Q: The target is a molybdopterin oxidoreductase from Bacillota. What chemical problem does its site pose for a minibinder?

A: The site combines strands, whose backbone groups need hydrogen-bond partners, with nonpolar side chains lying among polar and charged ones. A binder has to cover the greasy parts without stranding polar groups away from water. All structures and changes in binding here come from computation, not experiment.

Q: The target sequence is: MKELVCIVCPNGCAMMIEEMGTSIKVSGNQCKRGEEFAVSEMIHPMRTICSTVKTNFPKVPVLPVRVSEEIPKDKISDVMREINKMVVTKPISIGDVIIENVLGLNVNIIATSNILKE

The starting binder, 71 residues long, is: RKYSKREVKAFKEVIREAWKRGDYPSVFLQRDYYGSDIMLLMAEIMARLSRFKTKEELDAYLDERFKPYVQ

Modelled complex:
């Protein structure tokens, strides 16, 4: 029996996971998405993330970005280190690639806002 | 998509904490994109936090931006 805290939203629901032969029983979840997260966590944890990257524009100190695809949970810290090394120095449009193929994961870091063009 | 009042309150608290620290922390969500609209909204707000001088200004902004997402 395993204890797990849901990260689907900031509420952090406490859950219990029990393996029962070939099935998995989840309790303590407050929604279906929490149950699905618990099952995924037992098999192969993957995450999508959204973040910000630094800019040298005084009016816009950070630019919203996201990963183009989900990444392994155990790679999130490394990806965040790569994002935190970057400084955007040119006007960037929504959809532009900030970091191509980050850490060789076949995932890009892409801009999600036109805030630099406002 | 819509979110419960509890969920929206939790999203707002994450933003308030970032604003108080003057820090722009990453927003992490599950792989199923939880509603990519809310994930993108959170990041957009984070990019604008330096505009607010008082808690009252921030709270008014948060109330307006989250209104379409509350059940």
């Amino acid at each position: 029996m395993k204890e797990l805290v849901c990260i689907v939203c900031p509420n952090g629901c406490a859950m219990m996971i029990e393996e029962m032969g070939t099935s998995i029983k989840v309790s303590g979840n407050q929604c279906k998405r929490g149950e699905e997260f618990a099952v995924s966590e037992m098999i192969h944890p993957m995450r999508t993330i959204c973040s910000t990257v630094k800019t040298n524009f005084p009016k816009v100190p950070v630019l919203p970005v996201r990963v183009s695809e989900e990444i392994p949970k155990d790679k999130i810290s490394d990806v965040m280190r790569e994002i935190n090394k970057m400084v955007v120095t040119k006007p960037i449009s929504i959809g532009d690639v900030i970091i191509e193929n980050v850490l060789g994961l076949n995932v890009n870091i892409i801009a999600t806002s036109n805030i630099l063009k406002e | 998509r819509k979110y419960s009042k509890r969920e929206v309150k939790a999203f707002k608290e994450v933003i308030r904490e970032a604003w108080k620290r003057g820090d722009y922390p990453s927003v992490f969500l599950q792989r199923d994109y939880y509603g990519s609209d809310i994930m993108l909204l959170m990041a957009e707000i984070m990019a604008r936090l330096s505009r607010f001088k008082t808690k009252e200004e921030l709270d008014a902004y948060l109330d307006e931006r989250f209104k379409p997402y509350v059940q």

Each trial mutates the best design so far, the reference. What does A43S do in the binder's second helix?

A: It is predicted to make little difference, so the starting design remains the reference. Binder A43 rests against target P64, whereas serine only grazes that proline and target C50, S51, T52 and T112. The pose shifts, and binder Y33 loses contact with target T48. The added hydroxyl finds no evident hydrogen-bond partner.

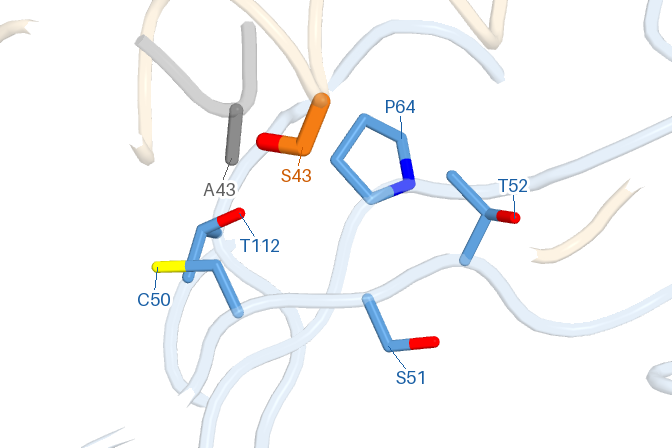
Binder A43S is shown with the old side chain in gray, the new one in orange, and target C50, S51, T52, P64 and T112 in blue. Here and below, any dashes link polar atoms that lie close in one sampled model; the discussion ignores those that don't recur across predictions.

Q: What about S26A in the binder's strand, together with R31N in the following loop?

A: The modelled interaction gets stronger, and this pair enters the reference. Binder S26 touches and hydrogen-bonds to target S51; A26 bonds to it through the backbone. Binder R31 brushes several target residues, including R47, while N31 has no steady contact. The pose shifts, and binder Y33 leaves target T48. Removing a positive charge near a target arginine may help, but neither mutation can be credited alone.

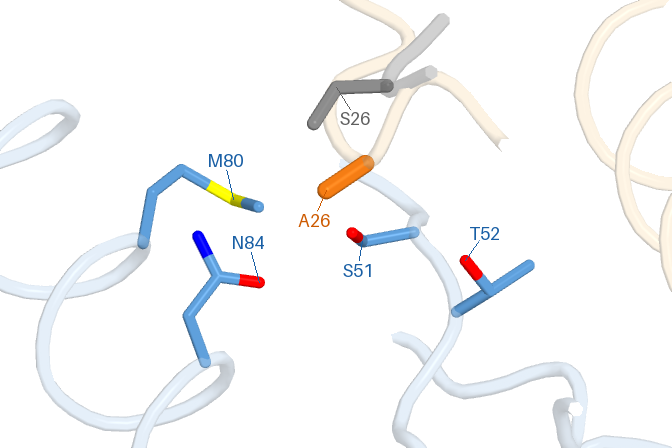
Binder S26A appears near target S51, T52, M80 and N84, with the old binder laid onto the new pose.

Q: How does A47M fare in the second helix?

A: It is predicted to be very harmful and is dropped. Binder A47 nestles against target V62 and P64, but with methionine the binder cannot be placed reliably. The likely reason is that the helix lies too close to the target here to accommodate so long a side chain.

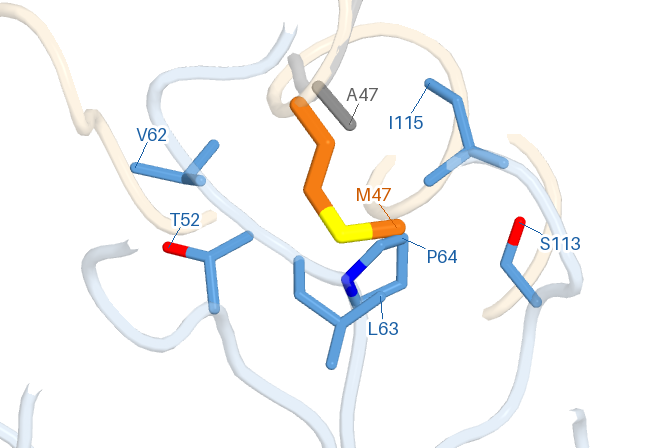
The A47M variant is laid onto the earlier pose, beside target V62, L63, P64 and I115.

Q: And Q30L, in the loop after the strand?

A: The modelled interaction is about as strong as before, so glutamine stays. Both residues make a backbone-to-backbone hydrogen bond with target T48. Leucine gives up a further hydrogen bond to that threonine but extends its contact to target I49, C50 and R66, and binder V27 picks up target I49. The polar loss and the packing gain may cancel.

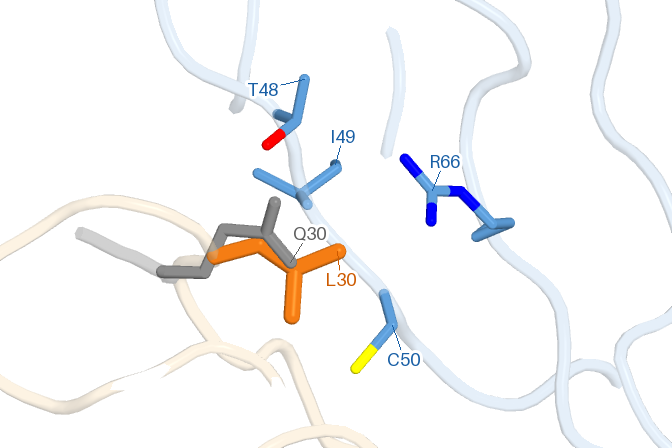
Binder Q30L is shown with target T48, I49, C50 and R66.

Q: What happens with P25N, just before the strand?

A: This mutation is predicted to be helpful and is carried forward. Binder P25 only skims target T52, and asparagine lightly touches target T52, K54, V62 and N84. The clearer gains are next door: binder A26 forms a backbone-to-backbone hydrogen bond with target T52, and binder V27 meets target I49. Removing proline's ring plausibly frees the strand to pair more fully.

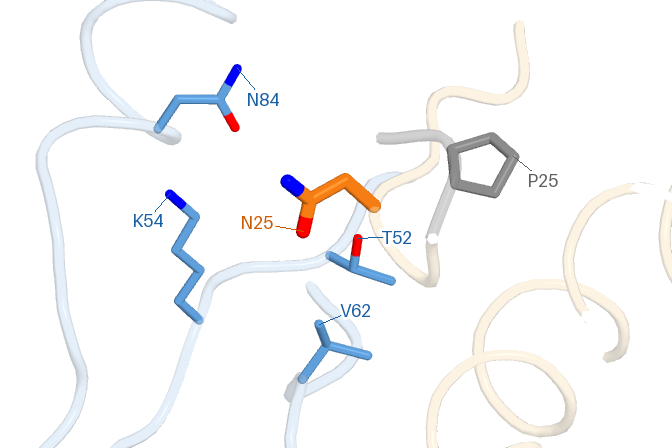
Binder P25N is shown near target T52, K54, V62 and N84.

Q: What does R48Q do in the second helix?

A: It weakens the modelled interaction, so arginine stays. Binder R48 lies against target I115 and forms a salt bridge with target E118. Glutamine, shorter and neutral, loses the bridge and hardly reaches the isoleucine. Binder A43 also loses target P64, and binder E44 its hydrogen bond to target S113, suggesting that the arginine anchors this stretch of helix.

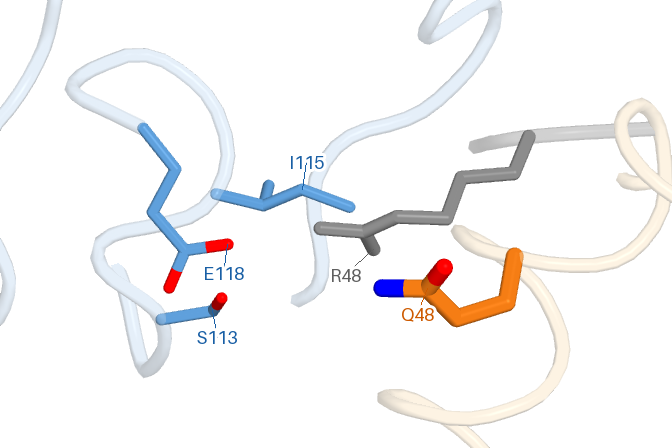
Binder R48Q is shown with target S113, I115 and E118.

Q: What about V27F in the strand?

A: It is predicted to be harmful and is not kept. Binder V27 contacts target I49 and M80; phenylalanine keeps both and adds target I76. Those contacts do not explain the loss, although a rigid ring may fit awkwardly among these nonpolar side chains.

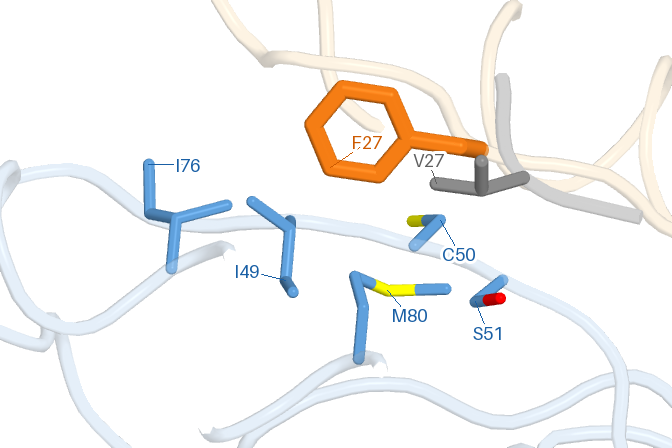
Binder V27F is shown beside target I49, I76 and M80.

Q: How does A43S behave on the current reference?

A: Again it is predicted to be harmless, with no gain to justify keeping it. Alanine's contact with target P64 gives way to faint contacts with target C50, S51, T52, P64 and T112. A small polar group seems tolerable here.

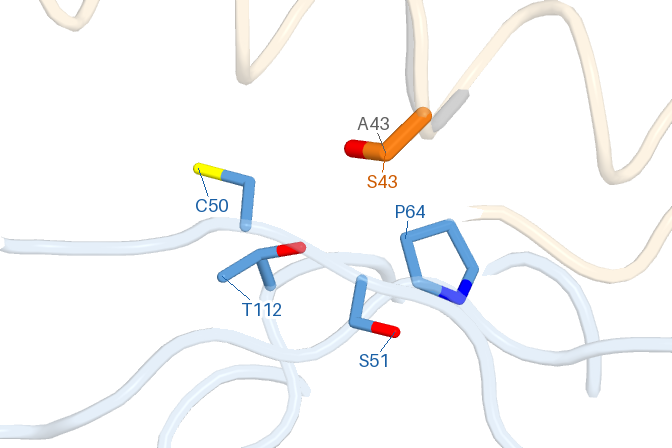
Binder A43S is shown with target C50, S51, P64 and T112.

Q: And a larger side chain there, A43L?

A: Predicted binding hardly changes, and alanine remains. Leucine reaches target C50 and S51 as well as P64. Binder V27 gains target S51, binder F28 gains target C50, and binder Q30 bonds to the backbone of target T48. In exchange, binder Y24 loses its backbone hydrogen bond to target T52, and binder V27 loses target I49. The interface appears to rearrange without net benefit.

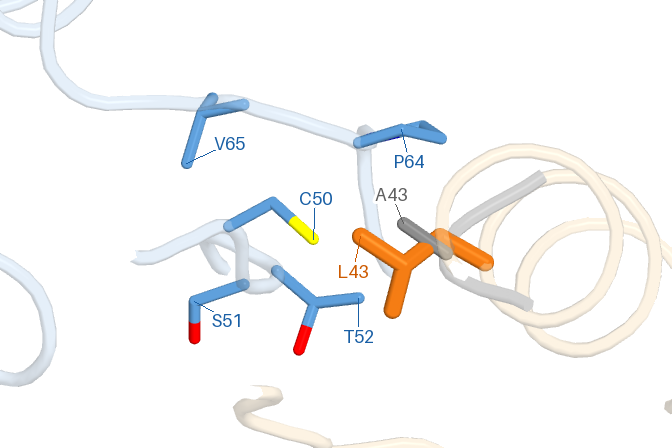
Binder A43L is shown among target C50, S51, T52, P64 and V65.

Q: What comes of combining A43E and R48L?

A: The modelled interaction gets far weaker, and both are discarded. In the reference, binder A43 meets target P64 and binder R48 meets target I115 and E118; the variant has no dependable placement. Leucine cannot form the salt bridge, and glutamate may bury a charge beside the proline, but this trial cannot separate their effects.

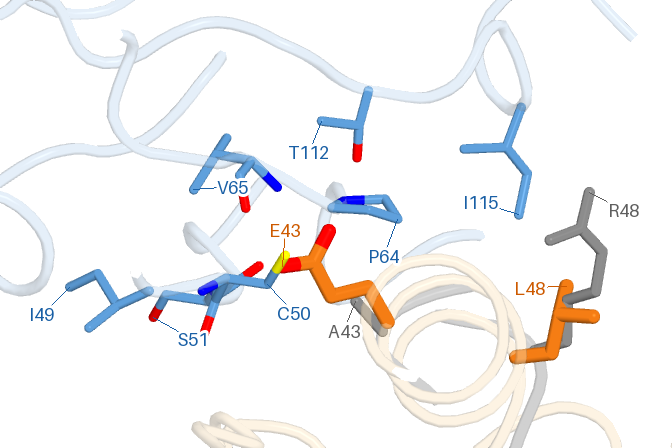
The A43E and R48L variant is laid onto the earlier pose, near target C50, P64, T112 and I115.

Q: What does Q30L do now that the binder carries N25?

A: This time it strengthens the modelled interaction and joins the reference. Leucine again keeps the backbone pairing with target T48 and trades glutamine's extra hydrogen bond for packing against target T48, I49, C50 and R66. Binder F28 gains target C50, and binder N31 gains target R47, while binder L29, M39 and L40 lose target I76, C50 and T112, respectively. Only P25N distinguishes this background from the earlier one, so a better-seated strand may be what lets leucine pay off.

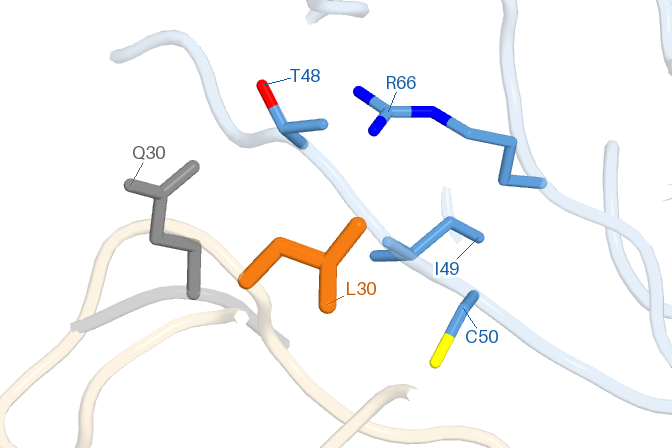
Binder Q30L is shown against target T48, I49, C50 and R66.

Q: What about L30F at that same position?

A: The modelled interaction gets weaker, so leucine stays. Phenylalanine retains the backbone bond and touches the same target residues. Binder L40 regains target T112, while binder N31 loses target R47. The contacts give no clear cause; the flat ring may simply match this surface less well.

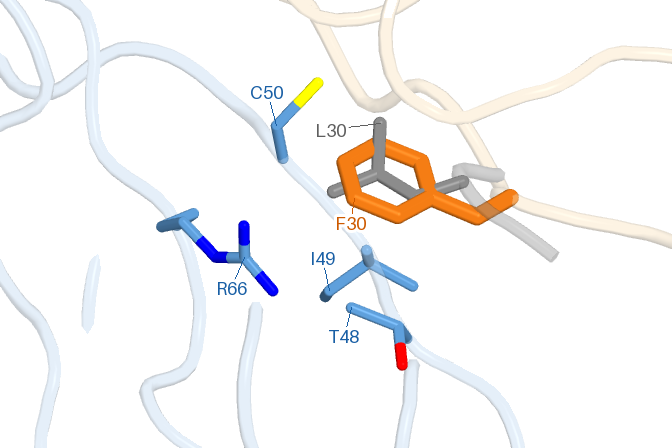
Binder L30F is shown with target T48, I49, C50 and R66.

Q: How do V27P in the strand and E44Q in the second helix fare together?

A: They are predicted to be very harmful, and neither is kept. Proline loses valine's contacts with target I49 and M80 and only grazes target C50 and S51. Glutamine loses glutamate's hydrogen bond to target S113, just brushing target P64 and T112. Binder A26 unpairs from target T52 and binder N31 leaves target R47, although binder L40 gains target T112. Proline has no backbone NH and often distorts strands, but either mutation could contribute.

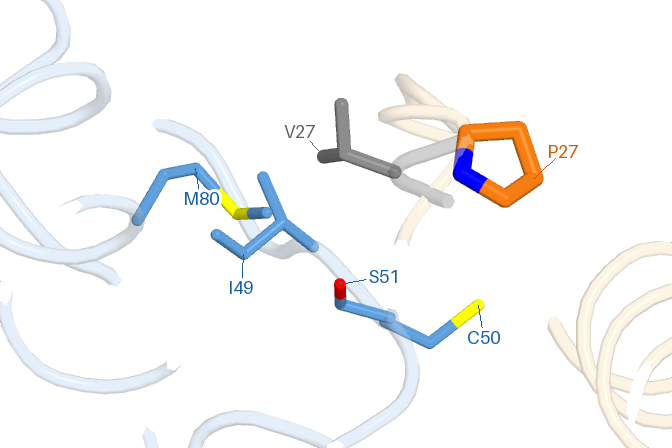
Binder V27P is shown near target I49, C50, S51 and M80.

Q: And V27L with N31R?

A: The pair is predicted to be roughly neutral, leaving the reference unchanged. Leucine keeps target I49 and M80 and adds I76. Arginine gives up asparagine's contacts with target R47 and T48, including a hydrogen bond to the latter's backbone, and only skims target I7. Binder A26 also loses its backbone pairing with target T52. Gains and losses may offset each other.

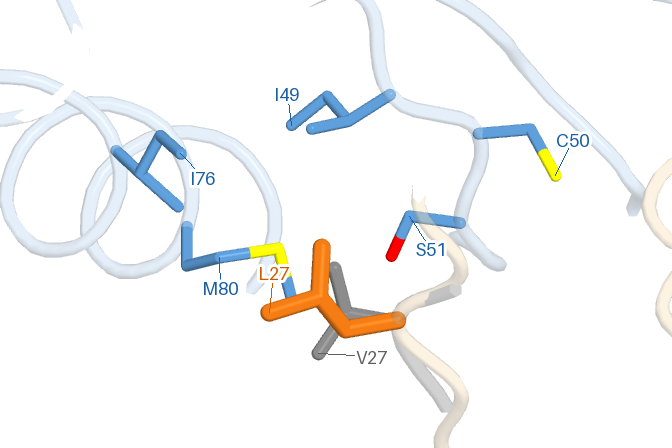
Binder V27L is shown beside target I49, I76 and M80.

Q: What happens with A26E and L30V?

A: Together they weaken the modelled interaction and are set aside. Binder E26 keeps the backbone hydrogen bond to target S51 but loses alanine's bonding to target T52. Binder V30 still pairs with and touches target T48, but no longer reaches target I49, C50 or R66. Binder N31 loses target R47, while binder L40 gains target T112. Both ends of the strand seem to loosen, so the blame cannot be assigned to one mutation.

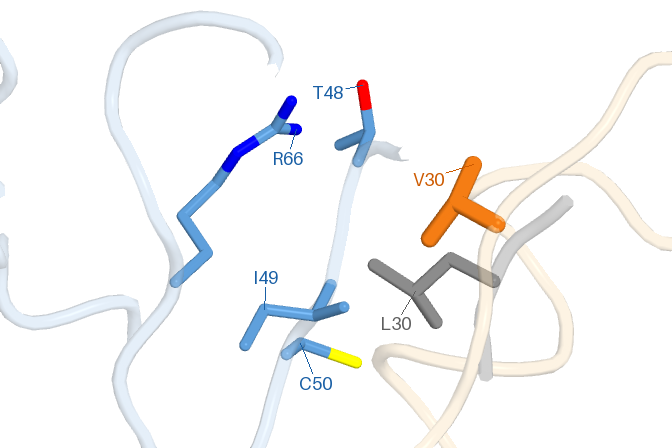
Binder L30V is shown with target T48, I49, C50 and R66.

Q: What does N25Q do?

A: The modelled interaction holds about level, and asparagine stays. In this reference, binder N25 hydrogen-bonds to target T52. The longer glutamine instead leans on target K54 and bonds to target N84, while binder N31 loses target R47. One polar partner apparently substitutes for another.

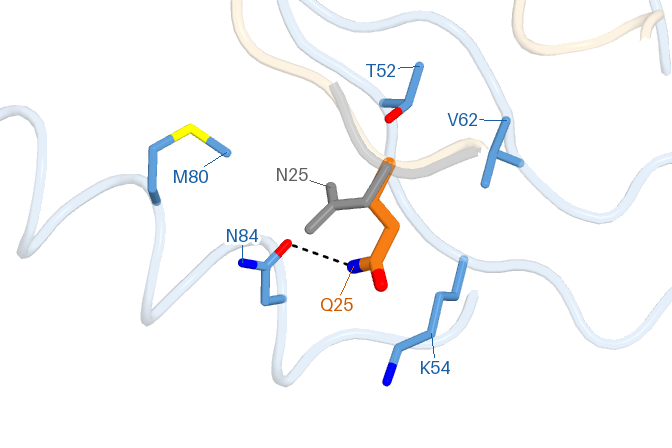
Binder N25Q is shown near target T52, K54 and N84.

Q: What about S50Y in the second helix?

A: It is predicted to be harmful, so serine remains. Binder S50 touches target P61. Tyrosine spreads over target K59, V60 and P61 and hydrogen-bonds to the lysine's backbone. These added contacts leave the loss unexplained, a reminder that touching more need not mean fitting better.

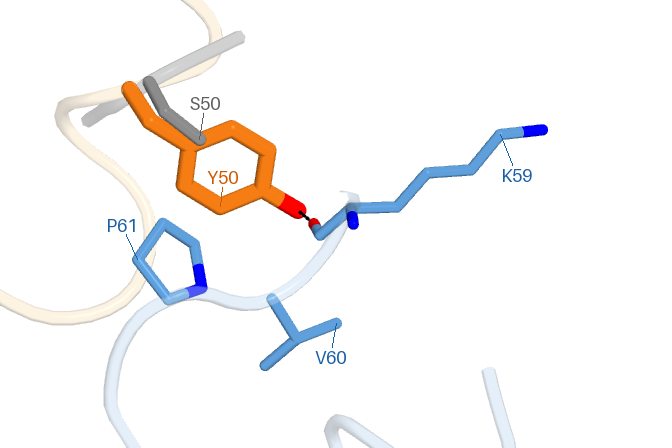
Binder S50Y is shown with target K59, V60 and P61.

Q: And I15H, in the first helix?

A: The modelled interaction gets stronger, and this variant becomes the reference. Neither isoleucine nor histidine makes steady contact with the target, so the interface offers no direct explanation. An effect on the binder's own fold is possible, but that is conjecture.

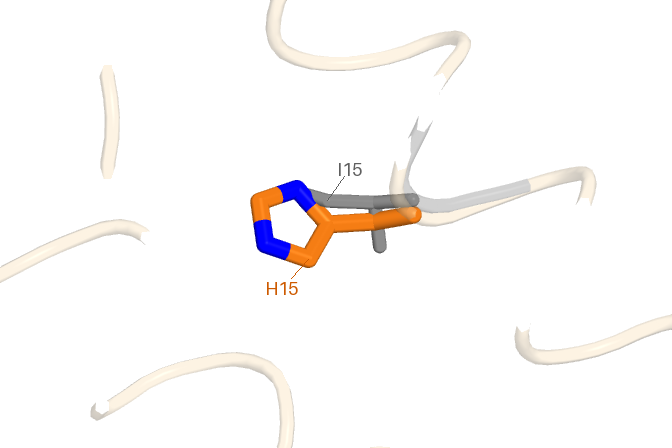
Binder I15H is shown with the old binder laid onto the new pose and no target residue close enough to draw.

Q: Which design is best overall?

A: The one carrying I15H, P25N, S26A, Q30L and R31N. It is predicted to bind far better than the starting design, with a confidently modelled interface.

Its sequence is: RKYSKREVKAFKEVHREAWKRGDYNAVFLLNDYYGSDIMLLMAEIMARLSRFKTKEELDAYLDERFKPYVQ

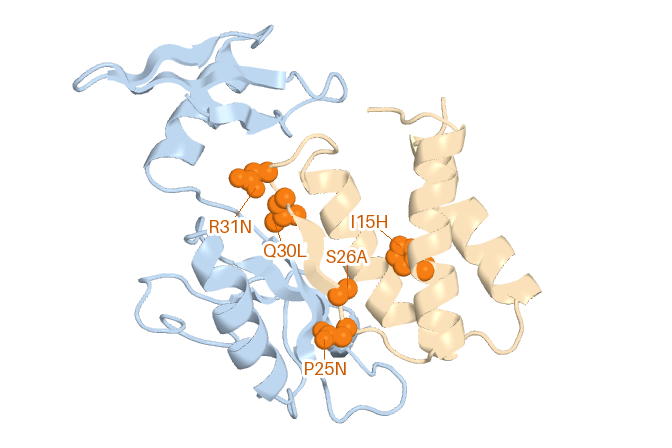
The whole complex shows the target in pale blue and the binder in pale orange, with side chains that differ from the start as orange spheres.

Q: What does this target want from a binder?

A: The predictions favor backbone pairing, with binder A26, F28 and L30 bonded to target T52, C50 and T48, respectively. At binder position 25 they prefer an amide side chain to proline. Binder position 27 suits a moderate aliphatic group against target I49 and M80, and position 30 suits leucine once N25 is present. Binder Y24 covers target P61 and V62, and binder N31 bonds to the backbone of target T48.

Along the binder's second helix, they favor a small residue at 47 against target V62 and P64, and arginine at 48 for target I115 and E118, with binder E44 bonding to target S113. Binder position 43 accepts alanine, serine or leucine. Away from the interface, histidine is favored at binder position 15 for unclear reasons.

The predictions argue against aromatic rings at binder positions 27, 30 and 50, methionine at 47, and losing the arginine at 48. Proline in the strand and glutamate at 26 or 43 are also suspect, though each appears only alongside another mutation.